Nanobody design against the anti-sigma F factor antagonist

The starting design was a 118-residue nanobody, modelled against a mostly helical face of the anti-sigma F factor antagonist from Bacillota. All structures and binding outcomes here came from computation, and none was measured.

Target sequence: MDIATQIVGDILIVKLIGELDMHSVPGFRDKIIKVMDNNLLKHLVLNLKEVRFIDSSGLGAILGRYRYLNKKGGRVLLVGLKPQVAKIFKMAGILKIMKVYDSEKLAVQELDEGGLKNA

Starting nanobody: QVQLVESGGGLVQAGGSLRLSCAASRSVSIIFMMGWYRQAPGKQRELVADIEQDGYPEYADSVKGRFTIARDNAKNTAYLQMNSLKPEDTAVYYCNALVLLGGLRDLWGQGTQVTVSS

The predicted pose of the binder on its target:
Amino acid sequence: MDIATQIVGDILIVKLIGELDMHSVPGFRDKIIKVMDNNLLKHLVLNLKEVRFIDSSGLGAILGRYRYLNKKGGRVLLVGLKPQVAKIFKMAGILKIMKVYDSEKLAVQELDEGGLKNA
Amino acid sequence: QVQLVESGGGLVQAGGSLRLSCAASRSVSIIFMMGWYRQAPGKQRELVADIEQDGYPEYADSVKGRFTIARDNAKNTAYLQMNSLKPEDTAVYYCNALVLLGGLRDLWGQGTQVTVSS
Repeated sequence: MDIATQIVGDILIVKLIGELDMHSVPGFRDKIIKVMDNNLLKHLVLNLKEVRFIDSSGLGAILGRYRYLNKKGGRVLLVGLKPQVAKIFKMAGILKIMKVYDSEKLAVQELDEGGLKNA
Repeated sequence: QVQLVESGGGLVQAGGSLRLSCAASRSVSIIFMMGWYRQAPGKQRELVADIEQDGYPEYADSVKGRFTIARDNAKNTAYLQMNSLKPEDTAVYYCNALVLLGGLRDLWGQGTQVTVSS
């Protein structure tokens, strides 16, 4: 699994390529935690457009980041799902708590507008 | 249908240790996370520690270095070893599990009193 990161304001954008499973989950989690803590980031955008497979460990890792960030007022947004991954996310009920966006730009825009609506 | 069975807890002097355990029934197919929250009188329930399916733990800052969480997936059981206990650790400790059961569900234990005397 390949992972690329980009920082925009207080947002971490993570692009994953390949498979998020029991083998790759530790690397995925460690990268996100390290980058977010070192830069005091609040929100996470997960670009899953090139993710071919996710197992229960992968779902758990995404859910772990969701719960951790939510208790600190942060959000997790998804970008792109291949059809087989979308089916898994829907069946597990993840799409009820995390919205999917067509692009990283749209997800970042949502986080900016959502923050301003507290006023 | 699905229950969390908690044990451990009680009264201990400051500097002492306790071990909590929490077991889910075997009817649960996937347990994404297990952990403990605590609530002292007049305070909000707060996360103490949780542990992901692959054994990765997270801790509240106030307990890091003193508490250790572990998980035995074959038994659907988590353990919280609490060392160097302080009076500030006095609370009701609630086991929590995030499970797949027709959808995402949070399961909660009945709570276990931990009292640390000075």

Numbering is sequential along each chain rather than by an antibody scheme, and residues belong to the nanobody unless marked as the target's.

In CDR1, Ile30, Phe32 and Met33 lay along target Ser56, Leu59, Gly60, Leu63, Gly64 and Arg67. In CDR2, Glu52 formed salt bridges with target Arg29 and Arg65, Asp54 with the former and Glu58 with the latter. Framework Tyr37 and CDR3 Asn96 hydrogen-bonded to target Arg67. Also in CDR3, Leu98 and Leu104 rested on target Leu63, and Leu100 on target Ala92. Each step was compared with the parent sequence, the best design up to that point.

Step 1. Leu98 to Ile, in CDR3, made predicted affinity fall sharply, and the parent sequence was kept. Leucine had rested on target Leu63, whereas isoleucine touched target Arg67 instead. Branching closer to the backbone probably kept it from filling the same hydrophobic space.

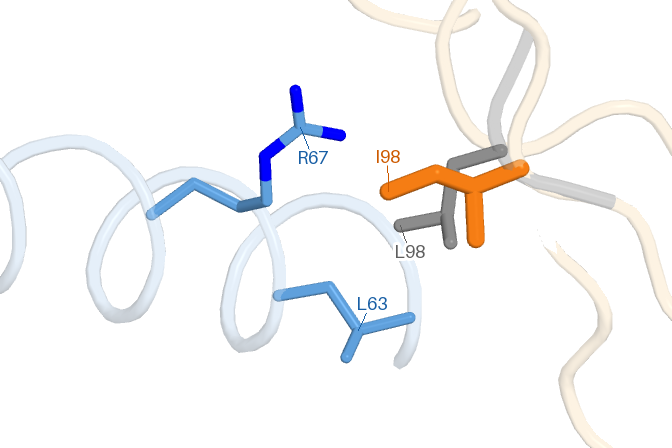
Leu98 to Ile beside target Leu63 and Arg67, with the old side chain gray, the new one orange and target residues blue. Only one of the repeated predictions is pictured each time, with dashes for its possible hydrogen bonds; the description keeps to bonds found in a majority of the models.

Step 2. Met33 to Ile, in CDR1, gave a better predicted binder, which became the parent sequence. Methionine had lain against target Gly64 and Arg67, while isoleucine only grazed these and target Gly60 and Leu63. The contacts do not explain the gain, though a compact side chain may sit more easily against this helix.

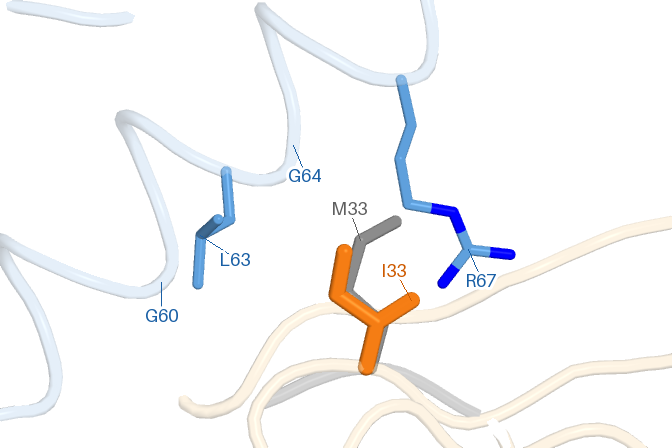
Met33 to Ile with target Gly60, Leu63, Gly64 and Arg67.

Step 3. With Ser29 to Pro, Gln53 to Ile and Leu100 to Gln, predicted affinity rose, and all three mutations were carried forward. CDR1 position 29 had no lasting target contact in either form. In CDR2, Ile53 replaced hydrogen bonds to target Ser56 and Ser57 with nonpolar contact. Gln100 stayed against target Ala92 and added a hydrogen bond to the backbone of target Met91, while Leu104 reached target Gly93. No single mutation could be credited.

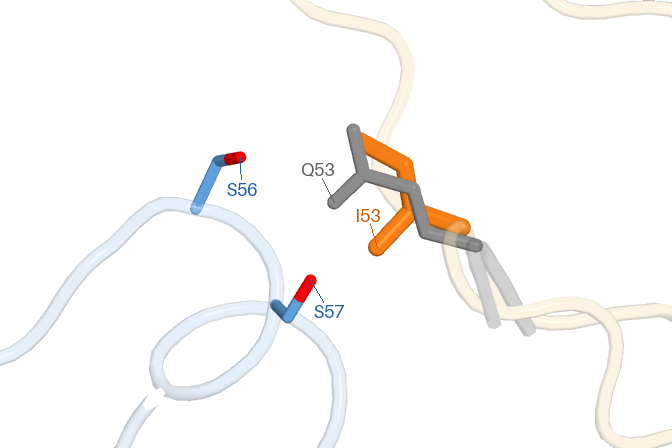
Gln53 to Ile with target Ser56 and Ser57.

Step 4. Ile30 to Leu, Glu52 to Lys and Leu98 to Ile weakened predicted binding and were dropped. Leu30 still touched target Ser56. Lys52 gave up the salt bridges to target Arg29 and Arg65 and put a positive charge near the latter, which was probably repulsive. Ile98 again traded target Leu63 for Arg67, so the charge reversal could not take all the blame.

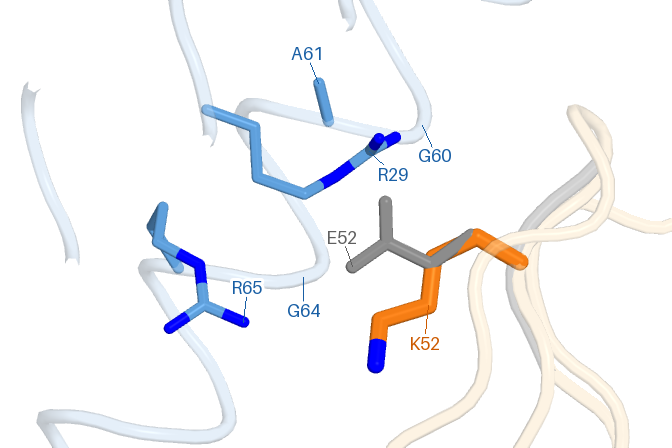
Glu52 to Lys with target Arg29, Arg65 and nearby residues.

Step 5. Ile30 to Val, Gln100 to Met and Arg105 to Asn left predicted affinity about the same, and the parent sequence stayed. Val30 kept the contact with target Ser56, and CDR3 position 105 had no stable partner before or after. Met100 remained on target Ala92 without the hydrogen bond to target Met91, suggesting that the bond was dispensable.

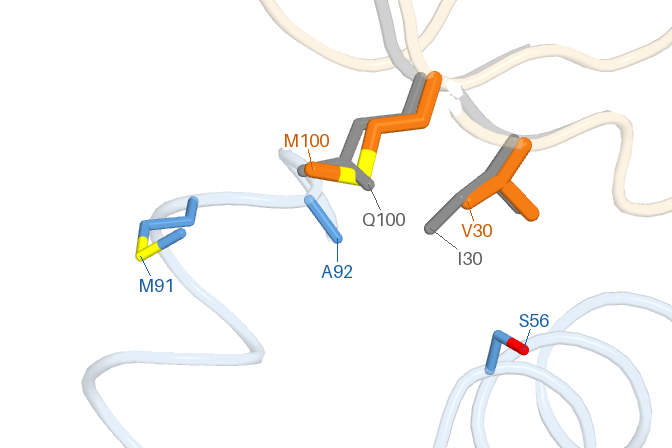
Gln100 to Met and Ile30 to Val with target Ser56, Met91 and Ala92.

Step 6. The variant with Phe32 to Asp and Asp54 to Asn was expected to be a weaker binder and was set aside. The phenyl ring had covered target Leu59, Gly60 and Leu63, but the small, charged aspartate reached only the last. Asn54 hydrogen-bonded to target Ser57 instead of pairing with target Arg29, which Glu52 also released. Lost nonpolar cover and lost charge pairing could both have contributed.

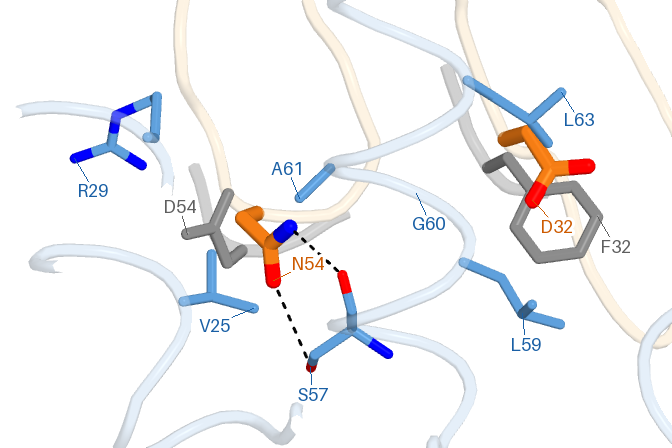
Asp54 to Asn and Phe32 to Asp with target Arg29, Ser57, Leu59, Gly60 and Leu63.

Step 7. Glu52 to Ile, Leu98 to Ile and Leu104 to Val produced a far poorer predicted binder, leaving the parent sequence in place. The variant could not be positioned reliably, so its contacts were unknown. The mutations removed the acid facing target Arg29 and Arg65, repeated the change from step 1, and shortened a leucine that had touched target Leu63, Gly93 and Ile97.

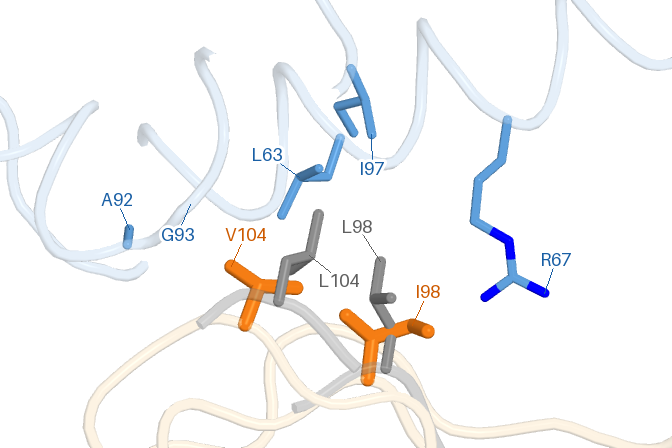
Leu104 to Val and Leu98 to Ile with target Leu63, Arg67, Ala92, Gly93 and Ile97.

Step 8. Predicted affinity decreased with Leu98 to Ala and Leu104 to Met, and neither was kept. Alanine lost target Leu63 and only brushed target Arg67, probably leaving a gap. Met104 preserved the backbone hydrogen bond to target Ala92 and the contact with target Leu63, but exchanged target Ile97 for Ile94.

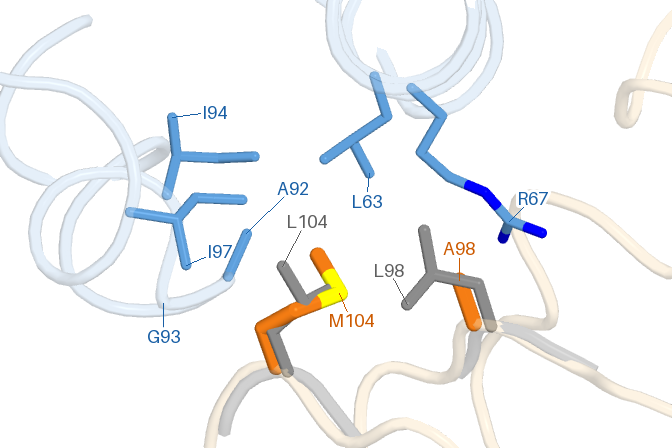
Leu104 to Met and Leu98 to Ala with target Leu63, Arg67, Ala92, Ile94 and Ile97.

Step 9. Phe32 to Met, Ile33 to Lys and Asp106 to Trp made predicted binding much weaker and were discarded. No dependable binding arrangement emerged. In the parent sequence, Phe32 and Ile33 both met target Leu63, and CDR3 Asp106 lightly touched target Arg67. Losing the ring, or adding a lysine near that leucine and arginine, may have disrupted the site.

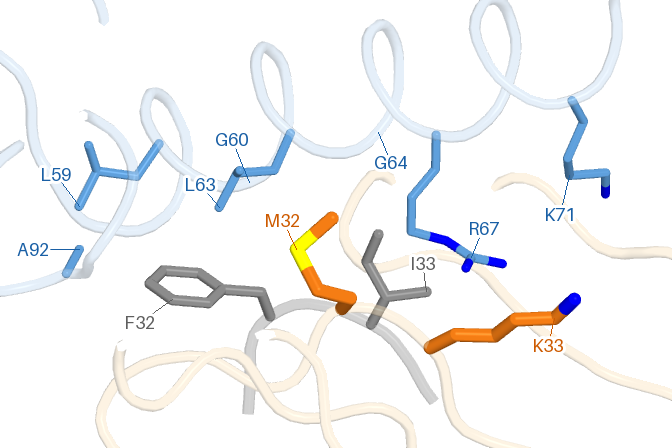
Phe32 to Met and Ile33 to Lys with target Leu59, Gly60, Leu63 and Arg67.

Step 10. Asp54 to Val caused a large fall in predicted affinity, so the aspartate stayed. Valine settled against target Met22 and Val25 but could not form the salt bridge to target Arg29. Glu58 took up that arginine, and Tyr56 lost contact with target Ile33. Neither the greasy contacts nor the relocated salt bridge appeared to compensate.

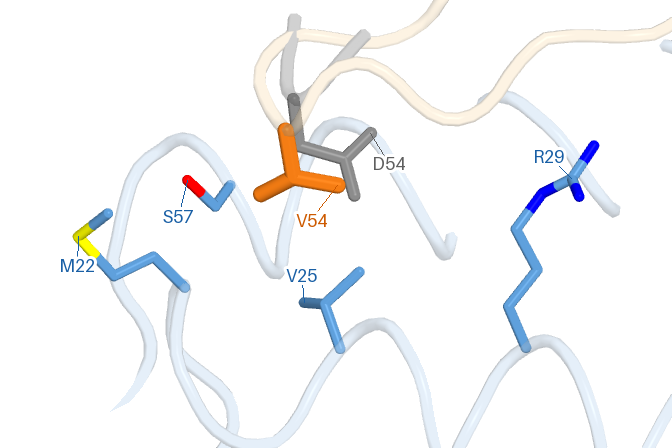
Asp54 to Val with target Met22, Val25, Arg29 and Ser57.

Step 11. Ile30 to Val with Glu58 to Lys increased predicted affinity, and this variant became the parent sequence. Val30 touched target Ser56 as isoleucine had. Glu58 no longer held its starting salt bridge and simply lay against target Tyr68, as did the lysine that replaced it. These unchanged contacts neither explain the gain nor show which mutation supplied it.

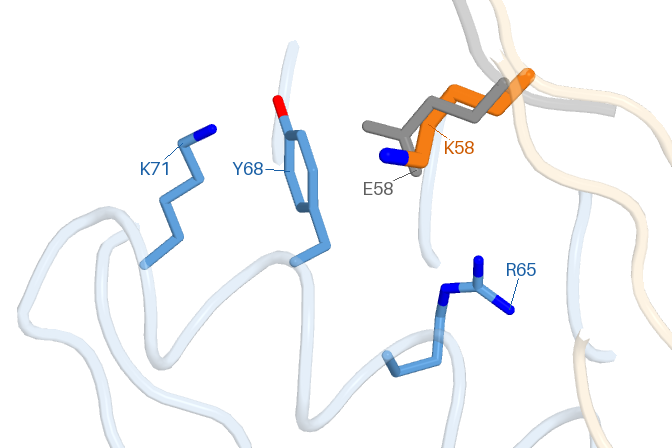
Glu58 to Lys with target Arg65, Tyr68 and Lys71.

Step 12. After Ile53 to Thr and Gln100 to Ile, the design was expected to be a much weaker binder and was not retained. The smaller, more polar threonine barely reached target Ser56 and Ser57, while Ile100 kept the contact with target Ala92. Val30 lost target Ser56 and Leu104 lost target Gly93, suggesting a looser fit in both regions.

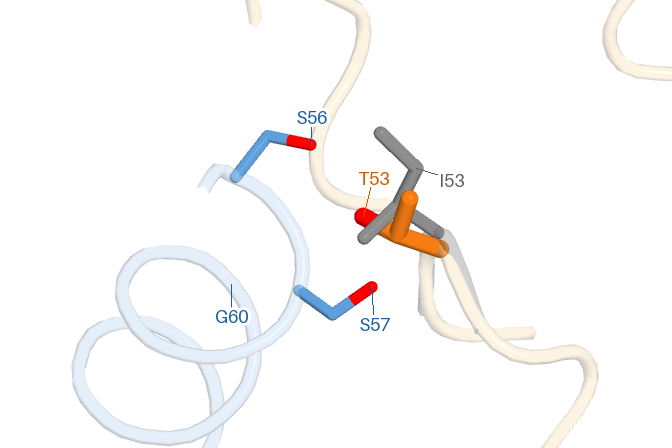
Ile53 to Thr with target Ser56, Ser57 and Gly60.

Step 13. Asp54 to Ile and Gly103 to Leu gave far weaker predicted binding, and the parent sequence stood. Ile54 lay against target Met22, Val25, Pro26 and Ser57, again at the expense of the salt bridge to target Arg29. In CDR3, Leu103 only skimmed target Lys96, and Leu104 lost its backbone hydrogen bond to target Ala92. Lys58 also came near the like charge of target Arg65.

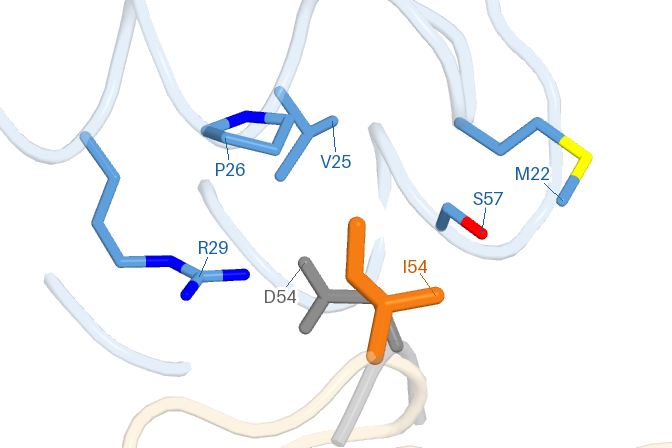
Asp54 to Ile with target Met22, Val25, Pro26, Arg29 and Ser57.

Step 14. Phe32 to Trp yielded a poorer predicted binder and was dropped. Both rings covered target Ser56, Leu59, Gly60 and Leu63. With tryptophan, however, Val30 left target Ser56, Ile53 left target Ser57, and Leu104 lost its backbone hydrogen bond. The larger ring probably nudged the surrounding loops out of place.

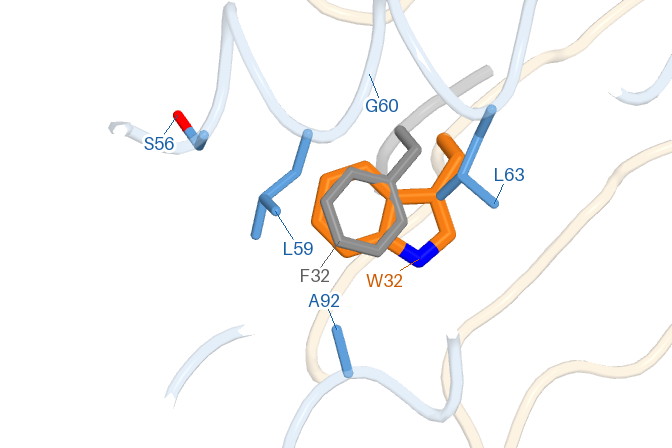
Phe32 to Trp with target Ser56, Leu59, Gly60, Leu63 and Ala92.

Step 15. Predicted affinity fell steeply with Ile53 to Leu, Asp54 to Tyr and Leu98 to Tyr, and none was carried forward. Leu53 kept target Ser56 but lost Ser57. Tyr54 touched target Met22 and Ser57 in place of the salt bridge, and Tyr98 spanned target Leu63 and Arg67. Glu52 lost its pairing with target Arg65, which now had Lys58 nearby, so poorer charge matching was a likely contributor.

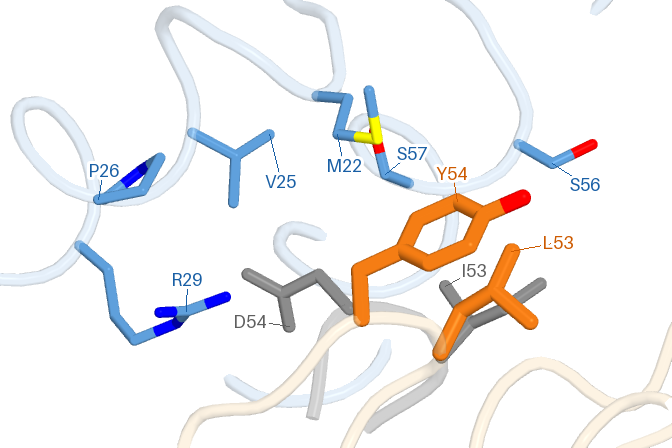
Asp54 to Tyr and Ile53 to Leu with target Met22, Arg29, Ser56 and Ser57.

Step 16. Leu98 to Phe and Leu104 to Pro decreased predicted affinity and were not adopted. Phe98 kept target Leu63 and extended to target Arg67. Pro104 still touched target Leu63, Gly93 and Ile97, but proline has no backbone NH, and the hydrogen bond to target Ala92 disappeared. That loss or the added bulk at position 98 may have been responsible.

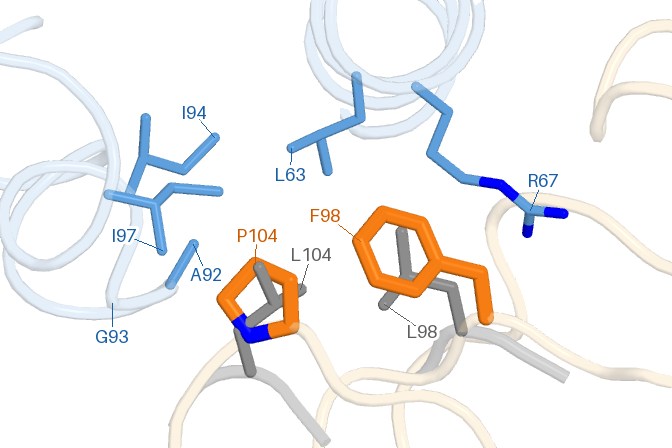
Leu104 to Pro and Leu98 to Phe with target Leu63, Arg67, Ala92, Gly93 and Ile97.

The best design overall came from step 11. It carried Pro29, Val30, Ile33, Ile53, Lys58 and Gln100, had a confidently modelled interface, and was a far better predicted binder than the starting design.

Final nanobody: QVQLVESGGGLVQAGGSLRLSCAASRSVPVIFIMGWYRQAPGKQRELVADIEIDGYPKYADSVKGRFTIARDNAKNTAYLQMNSLKPEDTAVYYCNALVQLGGLRDLWGQGTQVTVSS

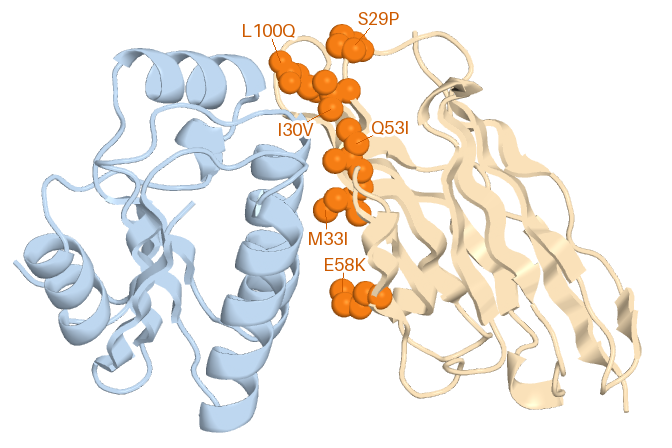
The final complex, with the target pale blue, the nanobody pale orange and side chains that differ from the start as orange spheres.

Against this target, the predictions favor closely fitted hydrophobic side chains around target Leu63: Phe32, Ile33, Leu98 and Leu104, with the backbone of the last able to hydrogen-bond to target Ala92. They also favor acids at positions 52 and 54, facing target Arg29 and Arg65. The best design additionally placed Ile53 over target Ser56 and Ser57 and kept the hydrogen bonds from Tyr37 and Asn96 to target Arg67, though those two residues were never varied. Positions 30, 58 and 100 appeared to allow some choice.

The predictions argue against trading Asp54 for hydrophobic contact, removing or reversing the charge of Glu52, enlarging Phe32, or reshaping Leu98. The evidence was clearest at positions 32, 54 and 98, where single mutations each lowered predicted affinity despite keeping or making contacts.